# A nanobody interface on ribose 5-phosphate isomerase B

This site on bacterial ribose 5-phosphate isomerase B poses a problem of mixed chemistry. Small nonpolar side chains on a helix and its neighbouring strands lie among histidines, threonines and residues of both charges, so a binder must cover nonpolar surface without leaving buried polar groups unpaired.

Target sequence: MRTVLLASDHAGFEMKKTLLAHLESRGFDVVDHGTHSTESCDYPVLAHKLCEAVKHTGCTGILICGTGIGVSITANRHAEIRAALCFTELHARLARRHNNANVLCLGARMTGTELAGAIVDAFLETRFEGGRHQRRLDMIQQRT

Starting nanobody (VHH): EVQLVESGGGLVQAGGSLRLSCVASGIDFSFNYAAWYRQPPGNERDWVATILRGRLTYADSVKGRFTVSRDNAKNTLYLQMNSLEPEDTATYYCWDLVELIWGQGTLVTVSS

Backbone model:
């Protein structure tokens, strides 16, 4: 049973609940790091928490906010995280194949429920290709 | 609200055994998603073992010697450490994935 880590701010709360059910129906074990209501909250707090959990477990993470942009920016502050903001299944497949993305970011106000499920499925089922792509990932980590 | 408290550390001779405990404060807490880490003197924290909803995994350096278990009725996670070696000397921490919290650590010293 594969474990997936899930978090959102208040704008992503309803999509997170839908995706939690979607993931469980596909046999995934899901850990929900919040938020747990529609009460306003700060997306960077949730994004940082999820990224620490990904670092320590190696599990795939999913972050949702209104546009997905803020959680993507926040997540990519972590050296261990390769967060990909995806609007299509092709984004999700290529982020996995080429960039070994370990965190998927979604915008709840920008993505319909059925498309969000399809993006999540594509992200979770697609493998990293390695090879020349690994060399380029190593260069991302080699900052001055 | 939730706190983790490790105990059971101490001084032990090489070849000996210790059982570490991690007790969680809070009603209805359970260790479904947890890990043990250790921090050798002067080094970074190293992963020791993980439980993810019943699936146990271990670092190669401890496999076969260390065993994780839990007692849900007591909100306690255990690390049984057998055949201890001086290289196992470290402060041992439990960590919970759901609450993203660490315990305070318990020191294990293994003498030659």
């Amino acid at each position: 049973m594969r474990t997936v880590l899930l978090a959102s701010d208040h704008a992503g709360f309803e999509m997170k609940k839908t995706l939690l059910a979607h993931l469980e129906s596909r046999g995934f074990d899901v850990v929900d790091h919040g938020t747990h209501s529609t009460e306003s909250c700060d997306y960077p707090v949730l994004a940082h928490k999820l990224c620490e959990a990904v670092k320590h477990t190696g599990c795939t993470g999913i972050l949702i906010c209104g546009t997905g942009i803020g959680v993507s920016i926040t997540a990519n502050r972590h050296a261990e995280i390769r967060a990909a903001l995806c609007f299509t299944e092709l984004h999700a497949r290529l982020a996995r194949r080429h960039n070994n993305a370990n965190v998927l970011c979604l915008g709840a106000r920008m993505t319909g429920t059925e498309l969000a499920g399809a993006i999540v499925d594509a992200f979770l089922e697609t493998r990293f290709e390695g090879g020349r792509h690994q060399r380029r990932l190593d260069m991302i980590q080699q900052r001055t | 609200e939730v706190q983790l408290v490790e105990s059971g550390g101490g001084l032990v001779q090489a070849g000996g055994s210790l059982r570490l405990s991690c007790v969680a404060s809070g009603i209805d807490f359970s260790f479904n998603y947890a890990a043990w880490y250790r921090q050798p003197p002067g080094n970074e924290r190293d992963w020791v073992a993980t439980i993810l909803r019943g699936r146990l995994t271990y670092a190669d350096s401890v496999k076969g010697r260390f065993t994780v278990s839990r007692d849900n009725a007591k909100n306690t996670l255990y690390l049984q450490m057998n055949s201890l070696e001086p290289e196992d000397t470290a402060t041992y921490y439990c960590w919970d994935l759901v609450e993203l919290i660490w315990g305070q650590g318990t020191l294990v010293t293994v003498s030659s």

All structures were computed, and every effect reported here reflects a model's assessment of the interface rather than a measurement. Residues are numbered sequentially along each chain, not by an antibody scheme.

In the starting model, nanobody residues Y33 (CDR1) and R53 (CDR2) met target D29, while framework residues Y37 and W102 met target H56. From CDR3, W95, L97 and L100 gathered around target A53. Each step was made from, and compared with, the best design so far, called the incumbent.

## The CDR loops across the strands and helix

Step 1, Y33I + L52S + L97S, ranked far worse. Binder Y33 had hydrogen-bonded to target D29, L52 had grazed target T3 and C59, and L97 had rested against target L5, H33, A53 and T57. The variant could not be placed reliably, and no single change could be blamed.

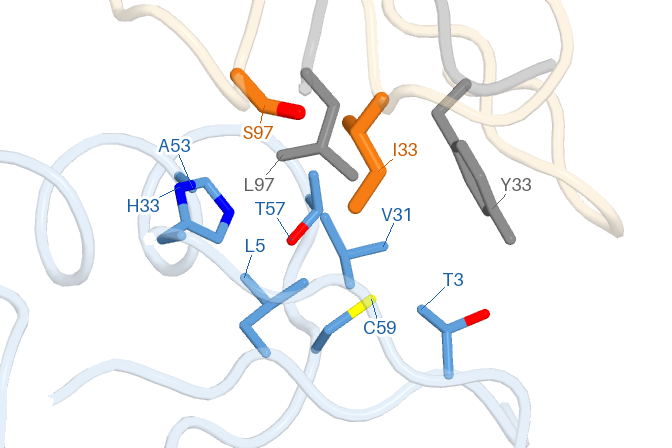
Y33I and L97S near target V31, H33, A53 and T57, with old side chains gray, new ones orange and target residues blue. The close-ups each come from a single predicted structure, whose polar contacts are dashed; a bond that most other predictions lack is treated as absent in the text.

In step 2, Y33I + R55M + V98H, predicted affinity fell sharply. Binder R55 and V98 had only brushed the target, whereas Y33 supplied a hydrogen bond that an isoleucine side chain cannot make. Y33I was therefore a plausible cause, but it was not isolated and no dependable binding geometry emerged.

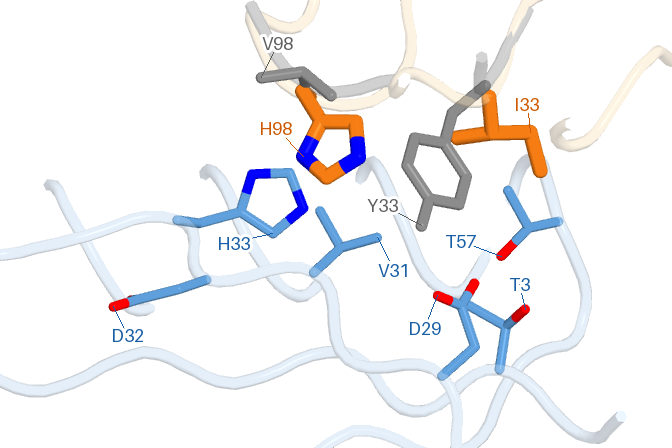
Y33I and V98H near target D29, V31, D32 and H33, with the variant laid onto the earlier design's pose.

Step 3, L100V, ranked better and became the incumbent. The leucine had touched target H33, K49 and A53, and valine kept only K49. Binder R55 gained a hydrogen bond to the backbone of target M1, while L97 stopped packing against target H33. The shorter side chain may have let the nanobody settle differently.

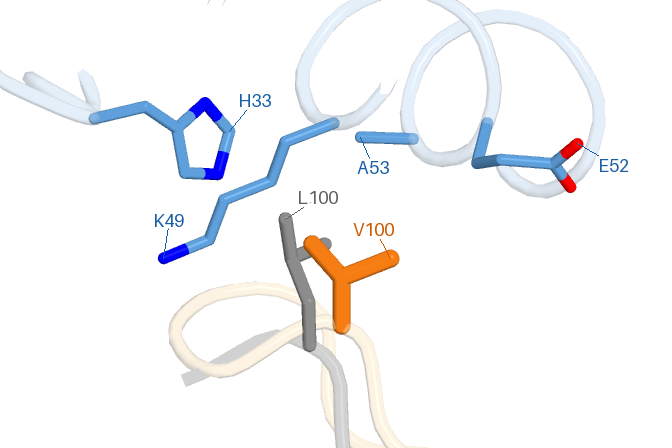
L100V beside target H33, K49, E52 and A53.

With L97V in step 4, predicted affinity rose, and the change was kept. Leucine had lain against target L5, A53 and T57, whereas valine met T57 alone. The backbone hydrogen bond to target H33 passed from binder residue 97 to V98. A compact, β-branched residue may suit this loop better despite covering less of the target.

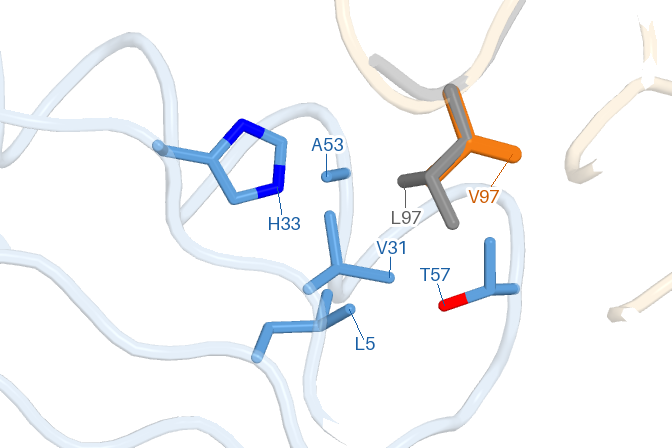
L97V among target L5, V31, H33, A53 and T57.

Step 5, D28G + F29A + F31V, had a positive predicted effect, and all three changes were carried forward. None of these CDR1 positions touched the target consistently before or after, but binder E99 gained a salt bridge to target K49. The benefit was presumably indirect and could not be assigned to one change.

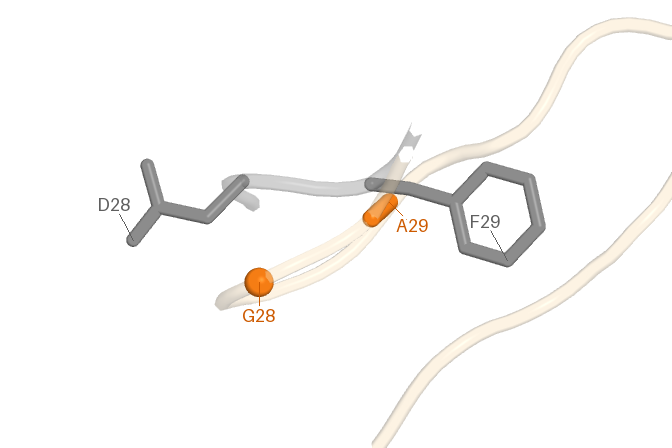
D28G and F29A, with no target residue close enough to be drawn.

## The charged flanks and the surface between them

Y33D, in step 6, lowered predicted affinity. The tyrosine had hydrogen-bonded to target D29 and lain over D29 and V31, while aspartate merely skimmed V31. Binder R53 also lost its salt bridge to target D29, although packing on target T3 and T57 appeared elsewhere. Repulsion between the neighbouring carboxylates probably contributed.

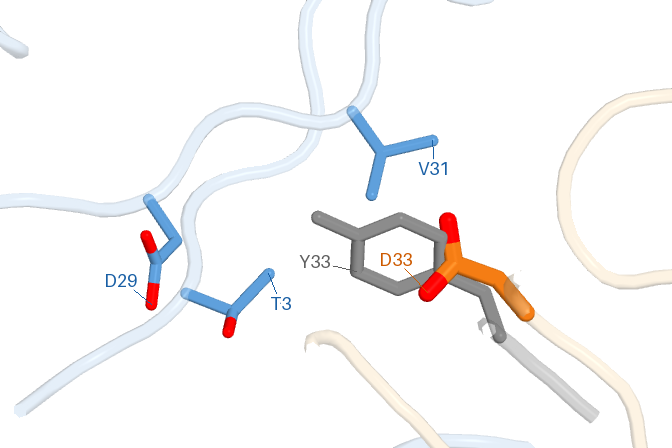
Y33D beside target T3, D29 and V31.

Step 7 combined R55P + E99A + V100I, and the predicted effect was strongly negative. Alanine removed the salt bridge to target K49, and the one between binder R53 and target D29 also vanished. Position 100 moved from target K49 and E52 to H33, K49 and A53, as with the original leucine, while position 55 stayed marginal. Lost charge pairing was a likely factor, though the changes were not separated.

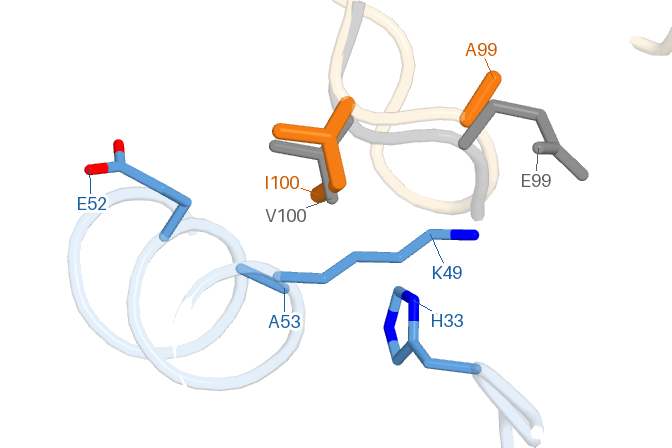
V100I and E99A near target H33, K49, E52 and A53.

Y33W + L52P + V97A ranked far worse in step 8. Tryptophan spread across target T3, L5, V31, T57 and C59 but gave up the hydrogen bond to D29. Binder P52 made no lasting contact, A97 scarcely reached target T57, and E99 lost its salt bridge. Broader aromatic coverage apparently could not offset these losses.

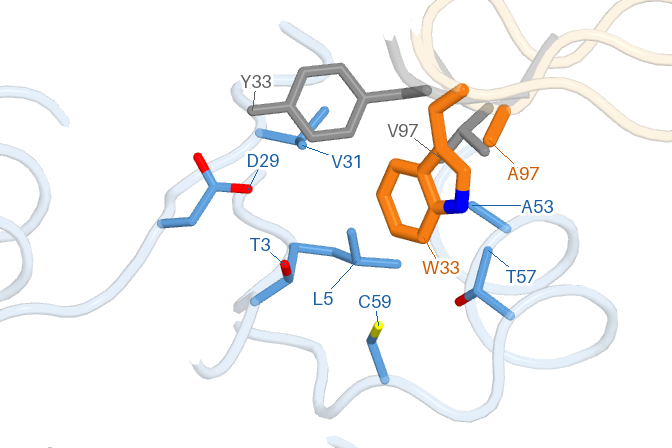
Y33W and V97A near target T3, L5, D29, V31 and T57.

In step 9, V97N ranked worse. Asparagine kept the contact with target T57 and added A53, but binder E99 no longer paired with target K49. An amide is costly to remove from water, which may have mattered where it gained no hydrogen bond to the target.

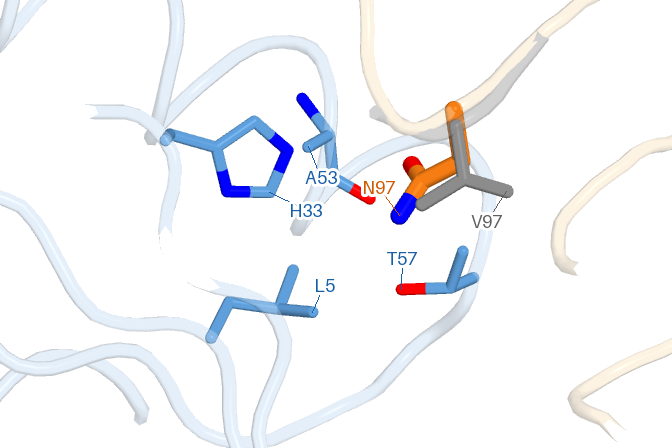
V97N among target L5, H33, A53 and T57.

Step 10 introduced E99P, and predicted affinity fell steeply. The salt bridge to target K49 disappeared, as did the packing of binder V97 on target T57 and the backbone hydrogen bond from V98 to target H33. Proline restricts the backbone, so it probably distorted CDR3 as well as removing a charge.

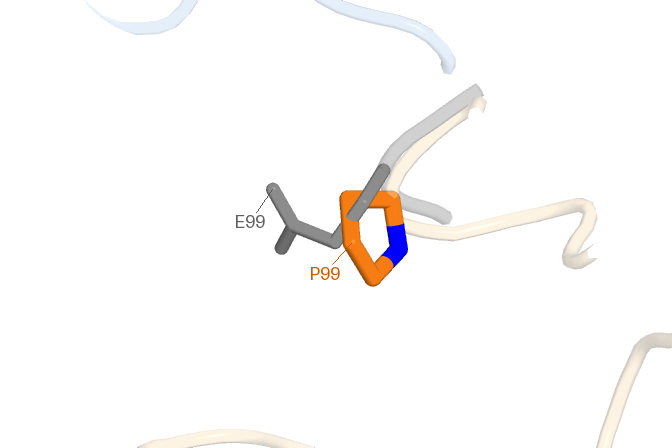
E99P, with the old binder laid onto the new pose and no target residue close enough to be drawn.

For Y33L + R55L + V100M in step 11, the predicted effect was large and negative. The changes replaced the tyrosine bonded to target D29, an arginine at the fringe and the valine against target K49 and E52. The modelled complex was too uncertain to show what the new side chains did.

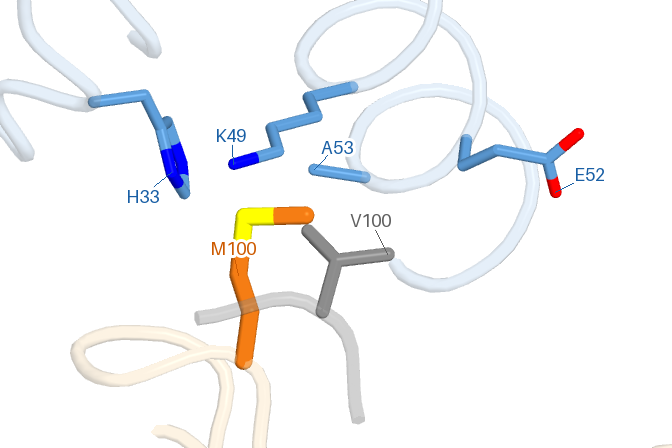
V100M beside target H33, K49, E52 and A53.

## CDR2 and CDR1 along the strands

Step 12, L52V, ranked far worse. Leucine had made only glancing contact with target T3, T57 and C59, and valine sat more firmly on T57. Binder W95 gained contact with target E52, but E99 lost target K49 and W102 lost target H56. These distant effects suggested that a conservative change had shifted the whole nanobody.

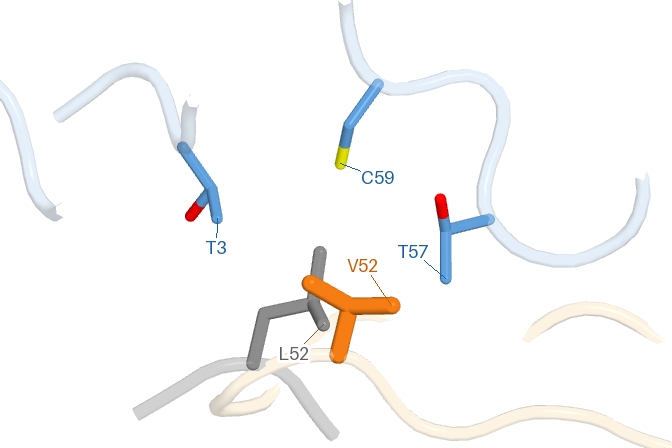
L52V near target T3, T57 and C59.

With R53A + R55G + V100A in step 13, predicted affinity fell markedly. The binder's new A53 still touched target D29 but could not form a salt bridge. Binder G55 had no stable contact, and A100 hardly reached target K49 and E52. New packing by binder L52 and W95 apparently did not compensate, and each change's share remained unknown.

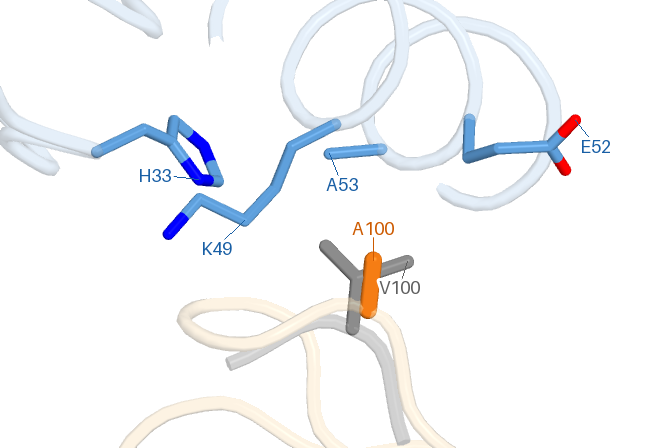
V100A beside target H33, K49, E52 and A53.

Y33V, in step 14, had a strongly negative predicted effect. Valine retained contact with target V31 but lost both the packing and the hydrogen bond at D29, although binder R53 gained a hydrogen bond to the backbone of target V30. Together with Y33D, this suggested that the position benefits from tyrosine's combination of reach, ring and hydroxyl.

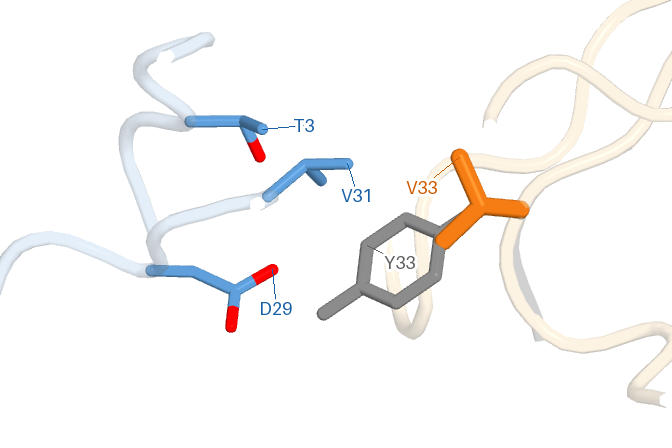
Y33V beside target T3, D29 and V31.

## CDR3 around target H33 and T57

Step 15, V98L, ranked worse. The backbone hydrogen bond to target H33 persisted, and the contacts did not explain the decline.

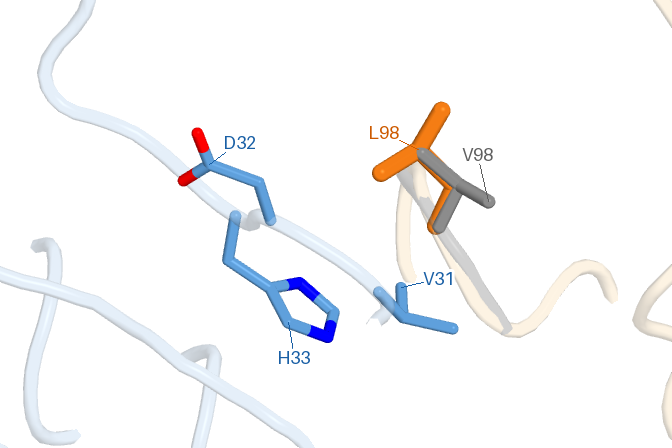
V98L near target V31, D32 and H33.

After V98Y in step 16, predicted affinity fell. Tyrosine lay against target V31 and hydrogen-bonded to the backbone of D32, but the backbone bond to target H33 and the salt bridge from binder E99 were lost. Accommodating the ring may have displaced the loop.

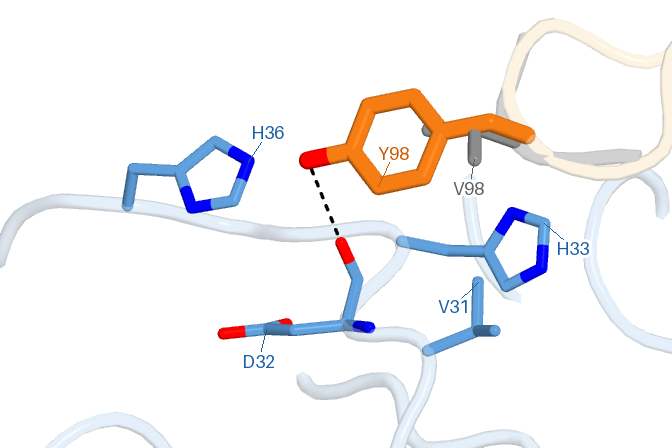
V98Y near target V31, D32, H33 and H36.

In step 17, V97Y ranked far worse. Valine had fitted against target T57, whereas the variant had no trustworthy placement. Since even leucine ranked below valine, the ring was plausibly too bulky.

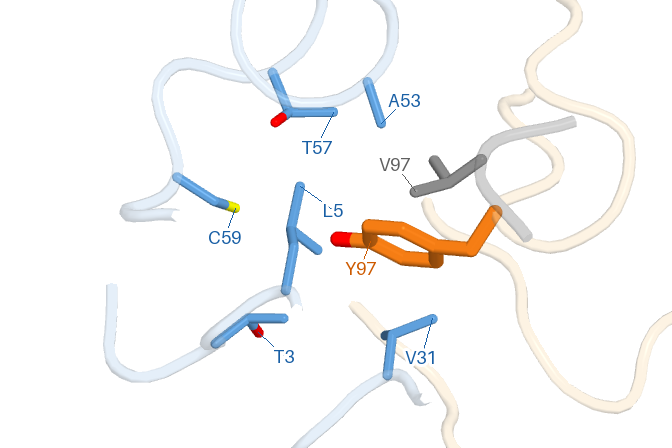
V97Y among target T3, L5, V31, A53, T57 and C59.

V97K, in step 18, produced a large fall in predicted affinity. With the valine against target T57 replaced, the model found no reliable arrangement. A long, charged side chain probably suited this largely nonpolar patch poorly.

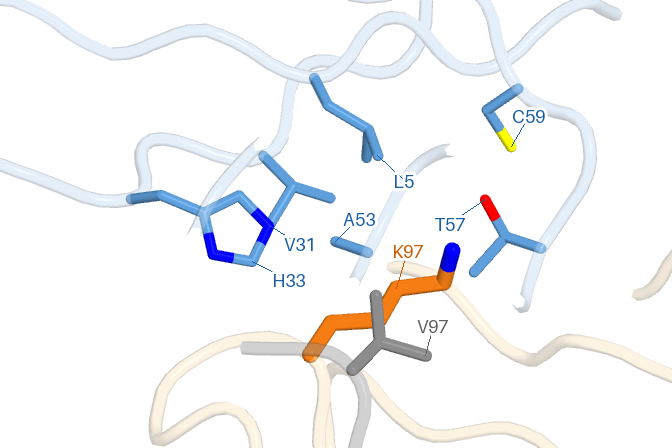
V97K among target L5, V31, H33, A53, T57 and C59.

## The interface as a whole

The best design was the incumbent from step 5, carrying D28G + F29A + F31V + L97V + L100V. It ranked far better than the start, and its interface was predicted with confidence.

Final nanobody: EVQLVESGGGLVQAGGSLRLSCVASGIGASVNYAAWYRQPPGNERDWVATILRGRLTYADSVKGRFTVSRDNAKNTLYLQMNSLEPEDTATYYCWDVVEVIWGQGTLVTVSS

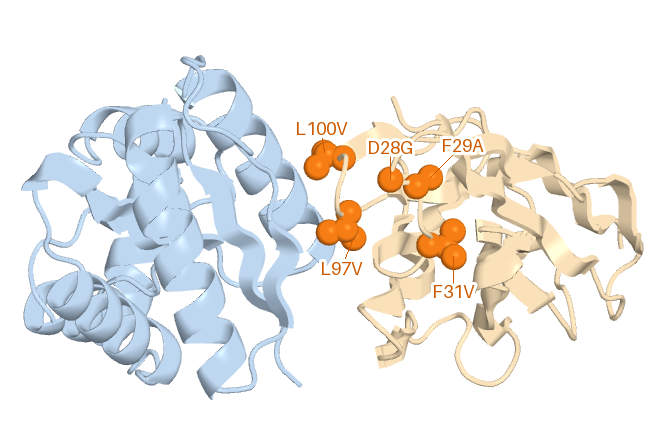
The final complex, with the target pale blue, the binder pale orange and side chains that differ from the start as orange spheres.

On the strands, the predictions favored binder Y33 over target D29 and V31, with R53 supplying a positive partner for D29. On the helix, binder Y37, W95 and W102 surrounded target H56 with aromatic side chains, although these were never varied.

In CDR3, the predictions favored valine at 97 against target T57, at 98 with its backbone bonded to target H33, and at 100 against target K49 and E52. They also favored an acidic E99 paired with target K49, a salt bridge that several poorer variants lost. Leucine was preferred to valine at binder position 52, and smaller residues at 28, 29 and 31 were favored as a set.

The predictions argued against acidic or small aliphatic residues at binder position 33, polar, charged or bulky residues at 97, larger residues at 98, and proline at 99. Overall, they favored compact CDR3 side chains and intact polar pairings over additional nonpolar contact.